Designing a minibinder against ubiquitin-conjugating enzyme E2 C

The surface that this minibinder covered on ubiquitin-conjugating enzyme E2 C comprised a methionine-rich helix, a neighbouring strand bearing a phenylalanine, and a loop with exposed backbone. The 63-residue binder met it mainly through its second and third helices. All structures and shifts in binding described here were computed, not measured.

Target sequence: MAQNISPEHSGVDTGKQGANSCAAKHGHAVSKRLQKELMNLMMGTEKGISAFPDGENIFKWIGTITGAANTVYAGQKYRLSLEFPNSYPYAPPAVKFLTPCFHPNVDLAGCICLDILKDKWSALYDVRTILLSIQSLLGEPNNDSPLNAQAAMMWADQAEYKKYLDAFYEKHKDT

Starting binder: PSKMEIAIEQLEEKYGKLTPDVLIAIRYYREGEIDAKTFVTVMRLIMKSVGQDADDILDDALN

Modelled complex:
Amino acid sequence: MAQNISPEHSGVDTGKQGANSCAAKHGHAVSKRLQKELMNLMMGTEKGISAFPDGENIFKWIGTITGAANTVYAGQKYRLSLEFPNSYPYAPPAVKFLTPCFHPNVDLAGCICLDILKDKWSALYDVRTILLSIQSLLGEPNNDSPLNAQAAMMWADQAEYKKYLDAFYEKHKDT
Amino acid sequence: PSKMEIAIEQLEEKYGKLTPDVLIAIRYYREGEIDAKTFVTVMRLIMKSVGQDADDILDDALN
């Protein structure tokens, strides 16, 4: 059985009237889900997170995270892209840092190693959960699977980490 | 005032009291956190959800 929605398919070539109709229904339902999430985020009070559609495409958003006050990232502002699949929320969005972020679990291309964005994703999660989780990751890296070995090695010395981080941020924040 | 500020005033005149969602979106736009295209997208979504048509006013402000 295909995922929670079983697109029809034919012989060696799949996808067909049923699959196209099913995909269109999911696109409409996903769009309505994202509209509700947008309204909830705008009315929410979570400090240091926001996200909005990137222009006219509700399936692509720009998120913003400000580093929490009790972390070395305090006050630093990061933009992220979120790209939602037609299977959302049953699959996570693709999330990347647009603002370069020096962090053990973020590479220089902006890719993020975070379990809820992959094998621990749940359809009960939403954009708010994603942004709060990434904000929390900034102050609590997972050193078991670093994407940035330099950042992971430097993390133990928070004073030197902060110096390097601040210079890195100033160099790249306008990207 | 910019075309978008004129559009905001026209929407206030046409529909009266703006909802908290609209006011928050306006604040994000005025503070430069979202651009005009994103602001128009958000405004259309909010206003359509309450049965208010803002498309012509907002489209004119983008152009």

Each variant was made from the template, meaning the best design up to that point, and every change was to the binder.

The first variant, I24V/L45E, altered an isoleucine lying against target M42 and a leucine against target Q35. Given these changes, the model expected greatly diminished binding. No reliable complex emerged. Burying a charge at position 45 may have been costly, although shortening I24 could also have contributed.

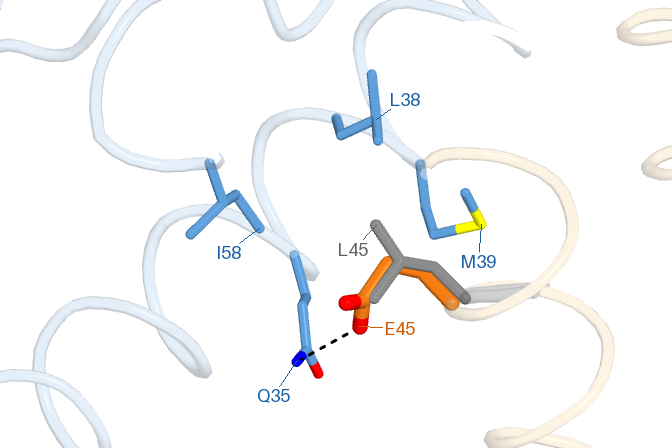
L45E beside target Q35, L38, M39 and I58, with the old side chain gray, the new one orange and target residues blue. The close-ups each come from a single predicted structure, whose polar contacts are dashed; the text follows the consensus of the predictions, so the two can differ.

Y28H replaced a second-helix tyrosine that rested on target F52. For this change, binding was expected to hold, and the template stayed. The histidine touched target M42 and hydrogen-bonded to its backbone, while binder T38 lost its hydrogen bonds to the target. Such gains and losses may have cancelled.

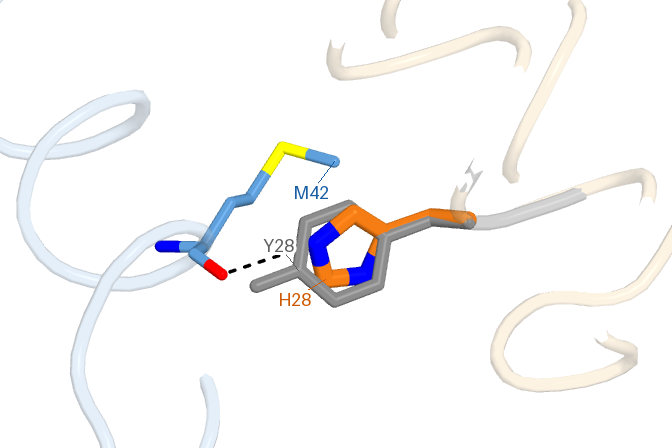
Y28H near target M42, with the old binder laid onto the new pose.

T38Q lengthened a third-helix residue that hydrogen-bonded to the backbone of target P53 and G55. With it in place, the modelled binder underperformed the template. Its placement became uncertain, perhaps because glutamine was too long for such close bonds.

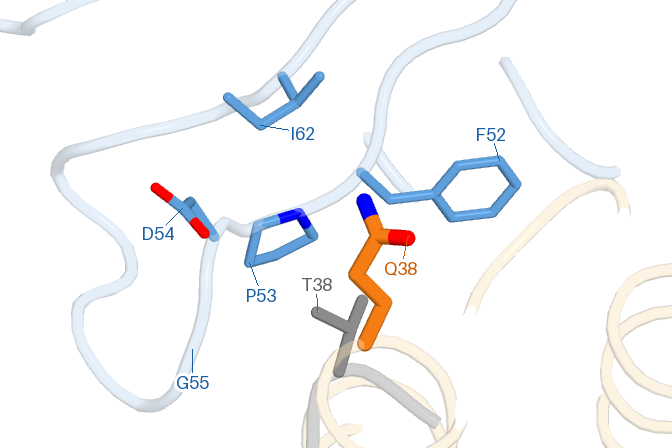
T38Q among target F52, P53, D54 and G55.

T38S removed the methyl group from the same threonine. This variant's predicted affinity was maintained, and the template kept T38. Serine still bonded to target P53, though not G55, suggesting that a short hydroxyl-bearing side chain mattered more than the methyl.

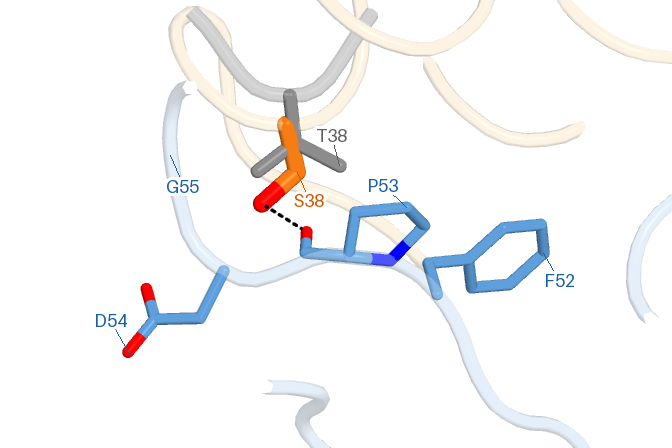
T38S among target F52, P53, D54 and G55.

I24M/T41R changed the isoleucine on target M42 and a threonine that touched target P53 and E56 and bonded to the G55 backbone. Given this pair, the model expected weaker binding. It found no dependable arrangement. Arginine may have crowded the loop, but its effect was not separated from the methionine's.

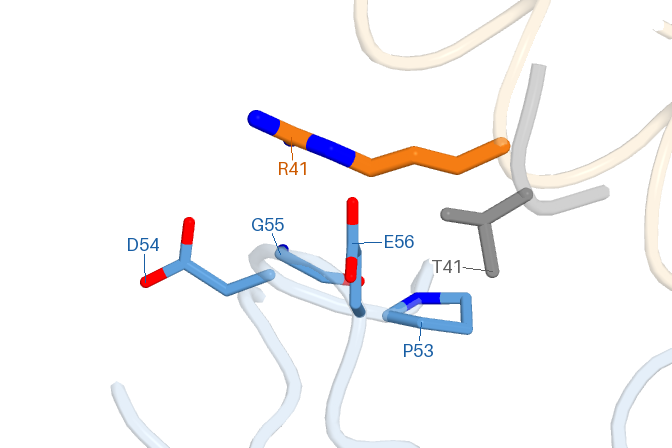
T41R beside target P53, D54, G55 and E56.

V42K put lysine where a third-helix valine nestled against target L38 and M42. Binding was predicted to fall sharply. The binder had no clear docking position, probably because this oily patch offered nothing to compensate a buried charge.

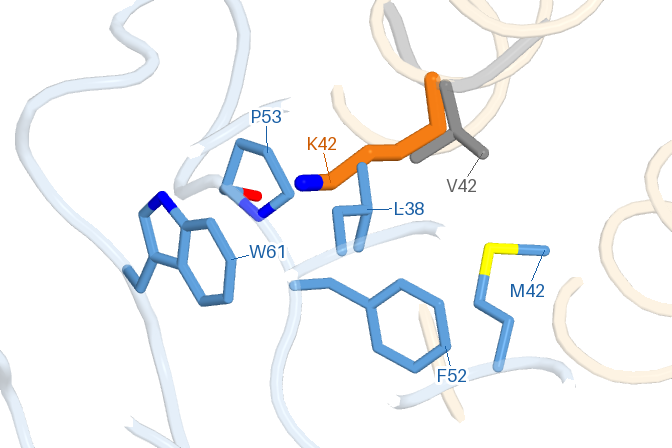
V42K laid onto the earlier pose, near target L38, M42 and F52.

Y28M/I46L/S49P altered the tyrosine on target F52, an isoleucine on target M39 and M42, and a serine without a steady partner. With all three in place, the binder appeared in the model to trail the template. Its contacts could not be trusted. Proline may have disturbed the third helix, though either other change could have loosened the fit.

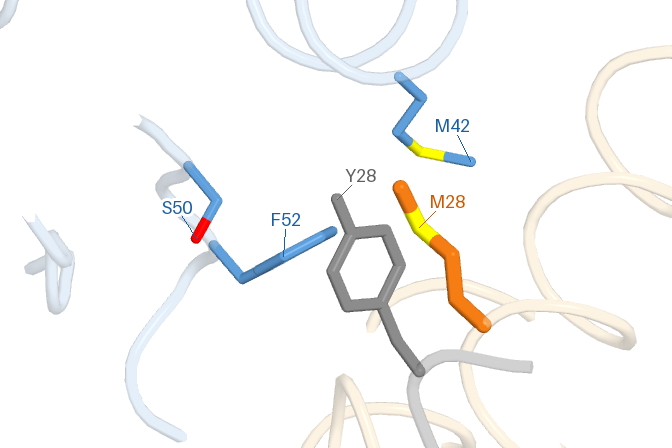
Y28M near target M42, S50 and F52.

D21K/V42I/L45N changed an aspartate that grazed target M39, M42 and M43, the valine on target L38 and M42, and the leucine on target Q35. The variant's computed affinity decreased greatly. No convincing complex formed, and losing leucine's nonpolar surface was one plausible cause among several.

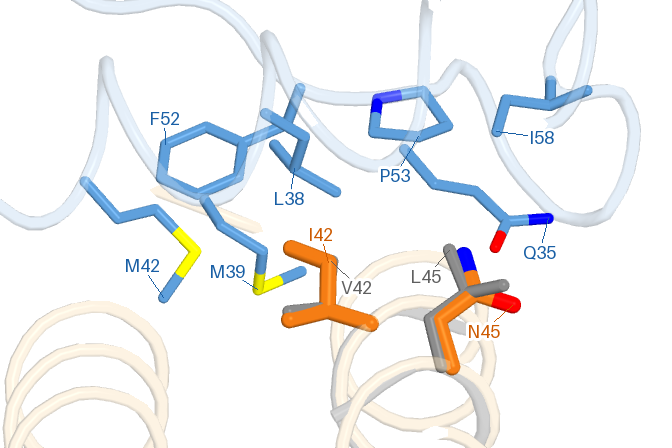
V42I and L45N laid onto the earlier pose, near target Q35, L38 and M42.

K37Q/I46G replaced a lysine that skimmed target G55 and the isoleucine on target M39 and M42. Given these changes, the model expected diminished binding. The interface was left unresolved. Glycine removes a side chain and destabilizes helices, making I46G the likelier, though unproven, cause.

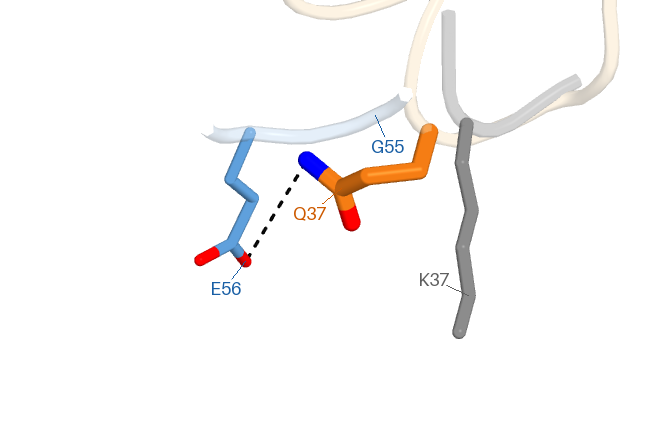
K37Q beside target G55 and E56.

P20I/Y28R changed a proline that brushed target M43 and the tyrosine on target F52. For this pair, the model expected binding to fall. It could not place the binder reliably. Arginine may have suited the nonpolar surroundings poorly, or proline may have helped start the second helix.

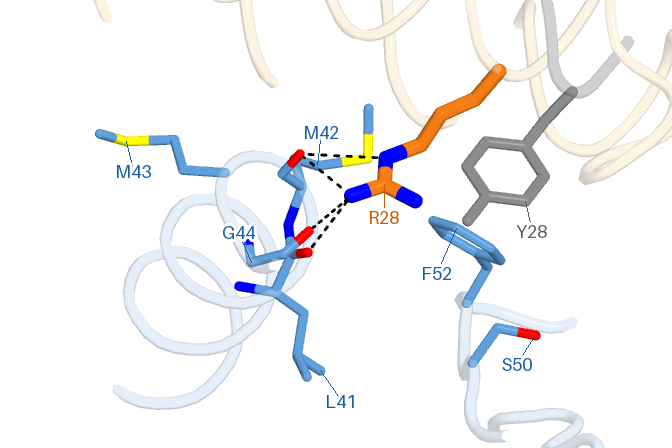
Y28R near target M42, M43, S50 and F52.

I24M/Y28W/E33A altered the residues on target M42 and F52, plus a loop glutamate that formed a salt bridge with target K77. With these in place, the modelled binder fell far short of the template. No settled complex appeared. Tryptophan's bulk was a possible cause, as was I24M, which had featured in an earlier loss.

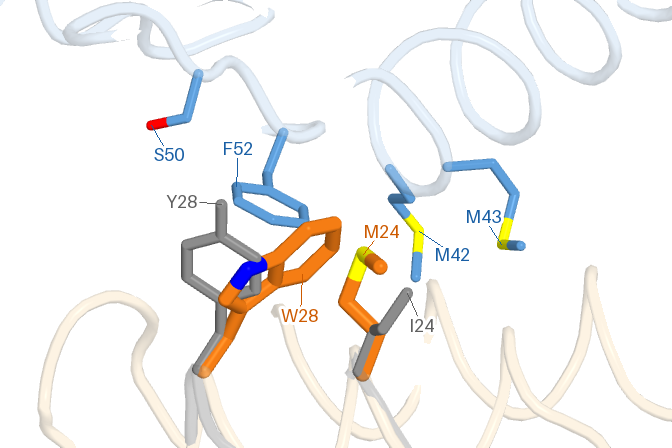
Y28W and I24M laid onto the earlier pose, near target M42, M43, S50 and F52.

D21L/A61V replaced the second-helix aspartate at the edge of the target's methionines and a loop alanine with no lasting target contact. This variant's predicted affinity increased, and it became the template. L21 lay against target M39, M42 and M43, although binder I46 lost touch with M42, and V61 found no steady partner. Exchanging a charge for a hydrophobic side chain beside the methionines probably explained the gain, but D21L was never tested alone.

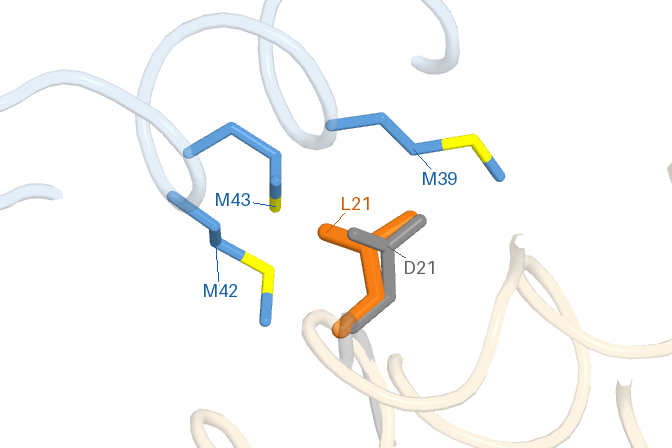
D21L beside target M39, M42 and M43.

L45Q changed only the third-helix leucine on target Q35. Given this change, the model expected much weaker binding. The binder lost its well-defined position. Although Q35 was polar, leucine probably covered its hydrocarbon stem, near the hydrophobic target residues L38 and I58, a job poorly suited to an amide.

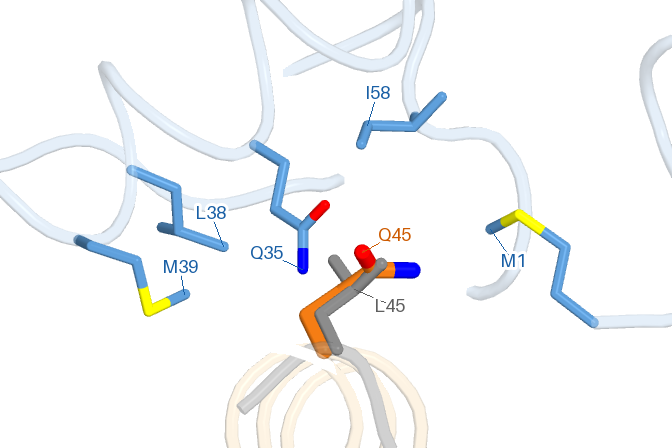
L45Q near target Q35, L38, M39 and I58.

A25V/K37N altered an alanine just within reach of target M42 and the lysine, which now rested on target G55. Binding was expected to drop steeply. V25 pressed against M42, N37 left G55, and binder Y28 lost a contact with target S50. Crowding by valine or loss of the lysine may have mattered, but these modest shifts did not explain so large a fall.

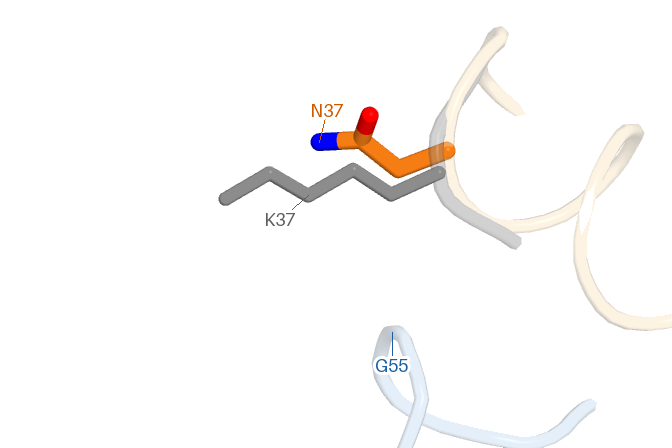
K37N beside target G55.

P20S/I34D/L45T made polar replacements for residues touching target M43, F52 and Q35, respectively. With these in place, the binder was predicted to underperform the template by a wide margin. It had no trustworthy placement, plausibly because nonpolar contact was stripped from several parts of the interface at once.

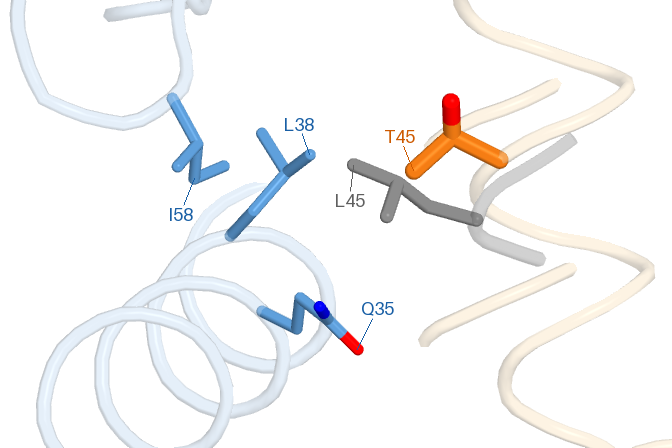
L45T laid onto the earlier pose, near target Q35, L38 and I58.

E33I replaced the loop glutamate paired with target K77. The variant's computed affinity increased, and the change was carried forward. I33 only brushed target F52, the salt bridge disappeared, and binder T38 lost its backbone hydrogen bonds. The contacts did not explain the gain, though it suggested that the salt bridge was dispensable.

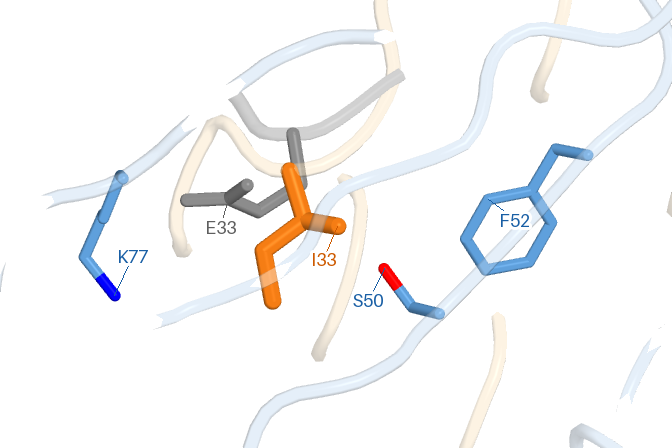
E33I near target S50, F52 and K77.

P20E/Y28H/I33E changed the proline on target M43, the tyrosine now on target M42 and F52, and the new isoleucine near F52. Given this set, the model expected reduced binding. E20 still touched M43, H28 kept only F52, and E33 grazed target S50. A charge beside methionine may have been unfavorable, and reversing E33I could also have cost something.

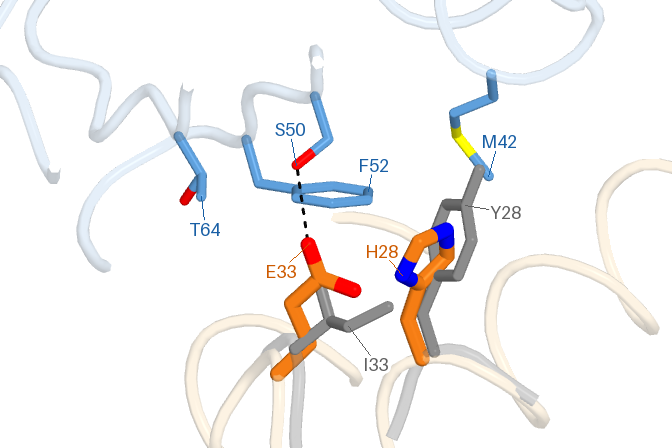
Y28H and I33E near target M42, S50, F52 and T64.

P20A/I33V/L45N altered the same proline and isoleucine, along with the leucine on target Q35. For these changes, binding was predicted to fall heavily. The model found no secure arrangement, consistent with every other polar replacement of L45.

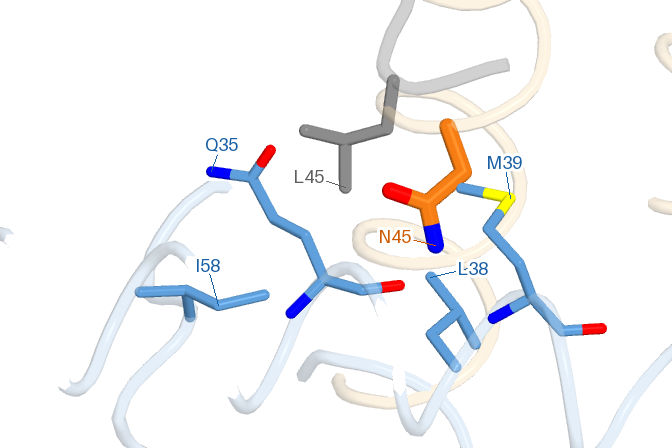
L45N laid onto the earlier pose, near target Q35, L38, M39 and I58.

L23P/Y28H/I33E changed a second-helix leucine with no steady target contact, the tyrosine on target M42 and F52, and the isoleucine near F52. With these in place, the modelled binder appeared to outbind the template, and replaced it. H28 and E33 both touched F52, E33 hydrogen-bonded to target S50, and binder T38 regained its bonds to target P53 and G55. P23 stayed off the target. Since Y28H/I33E had lost ground alongside P20E, context evidently mattered. Proline near the helix's start may have adjusted how the binder sat.

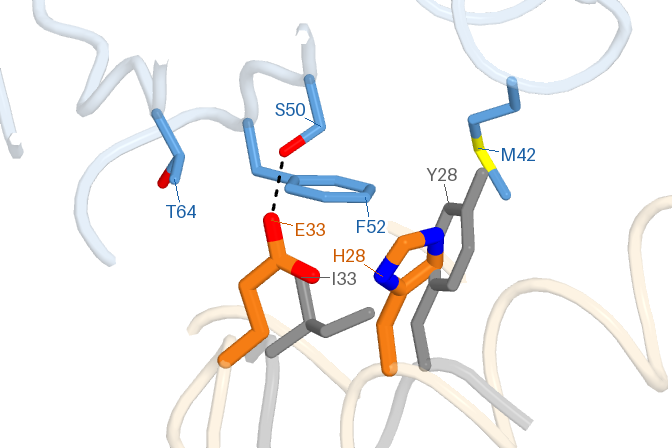
Y28H and I33E beside target M42, S50, F52 and T64.

That variant was the best overall. It differed from the start by D21L/L23P/Y28H/A61V and was predicted to bind far better.

Final binder: PSKMEIAIEQLEEKYGKLTPLVPIAIRHYREGEIDAKTFVTVMRLIMKSVGQDADDILDDVLN

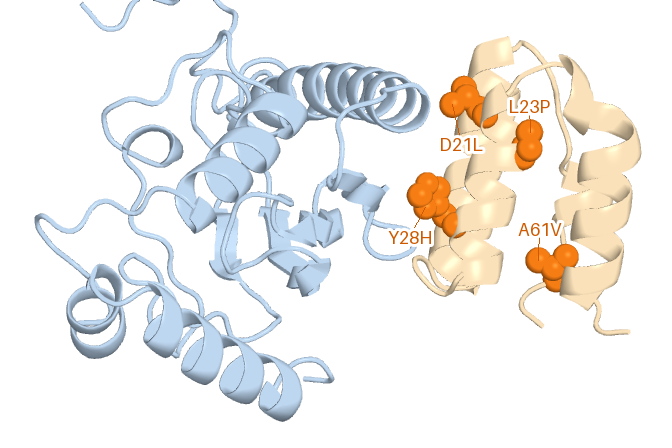
The final complex, with the target pale blue, the binder pale orange and side chains that differ from the start as orange spheres.

The predictions favored a binder that covered the target's helix with nonpolar side chains: P20, L21, I24, V42 and I46 over the methionines, and L45 against target Q35. Around target F52, they favored I34 and a modest ring, tyrosine or histidine, at binder position 28, while position 33 accepted isoleucine or glutamate depending on context. The backbone at target P53 and G55 suited short hydroxyl-bearing residues, with threonine or serine at binder position 38 and threonine retained at 41. The clearest things to avoid, each supported by a single change, were lysine at binder position 42, a polar residue at 45 and a longer side chain such as glutamine at 38.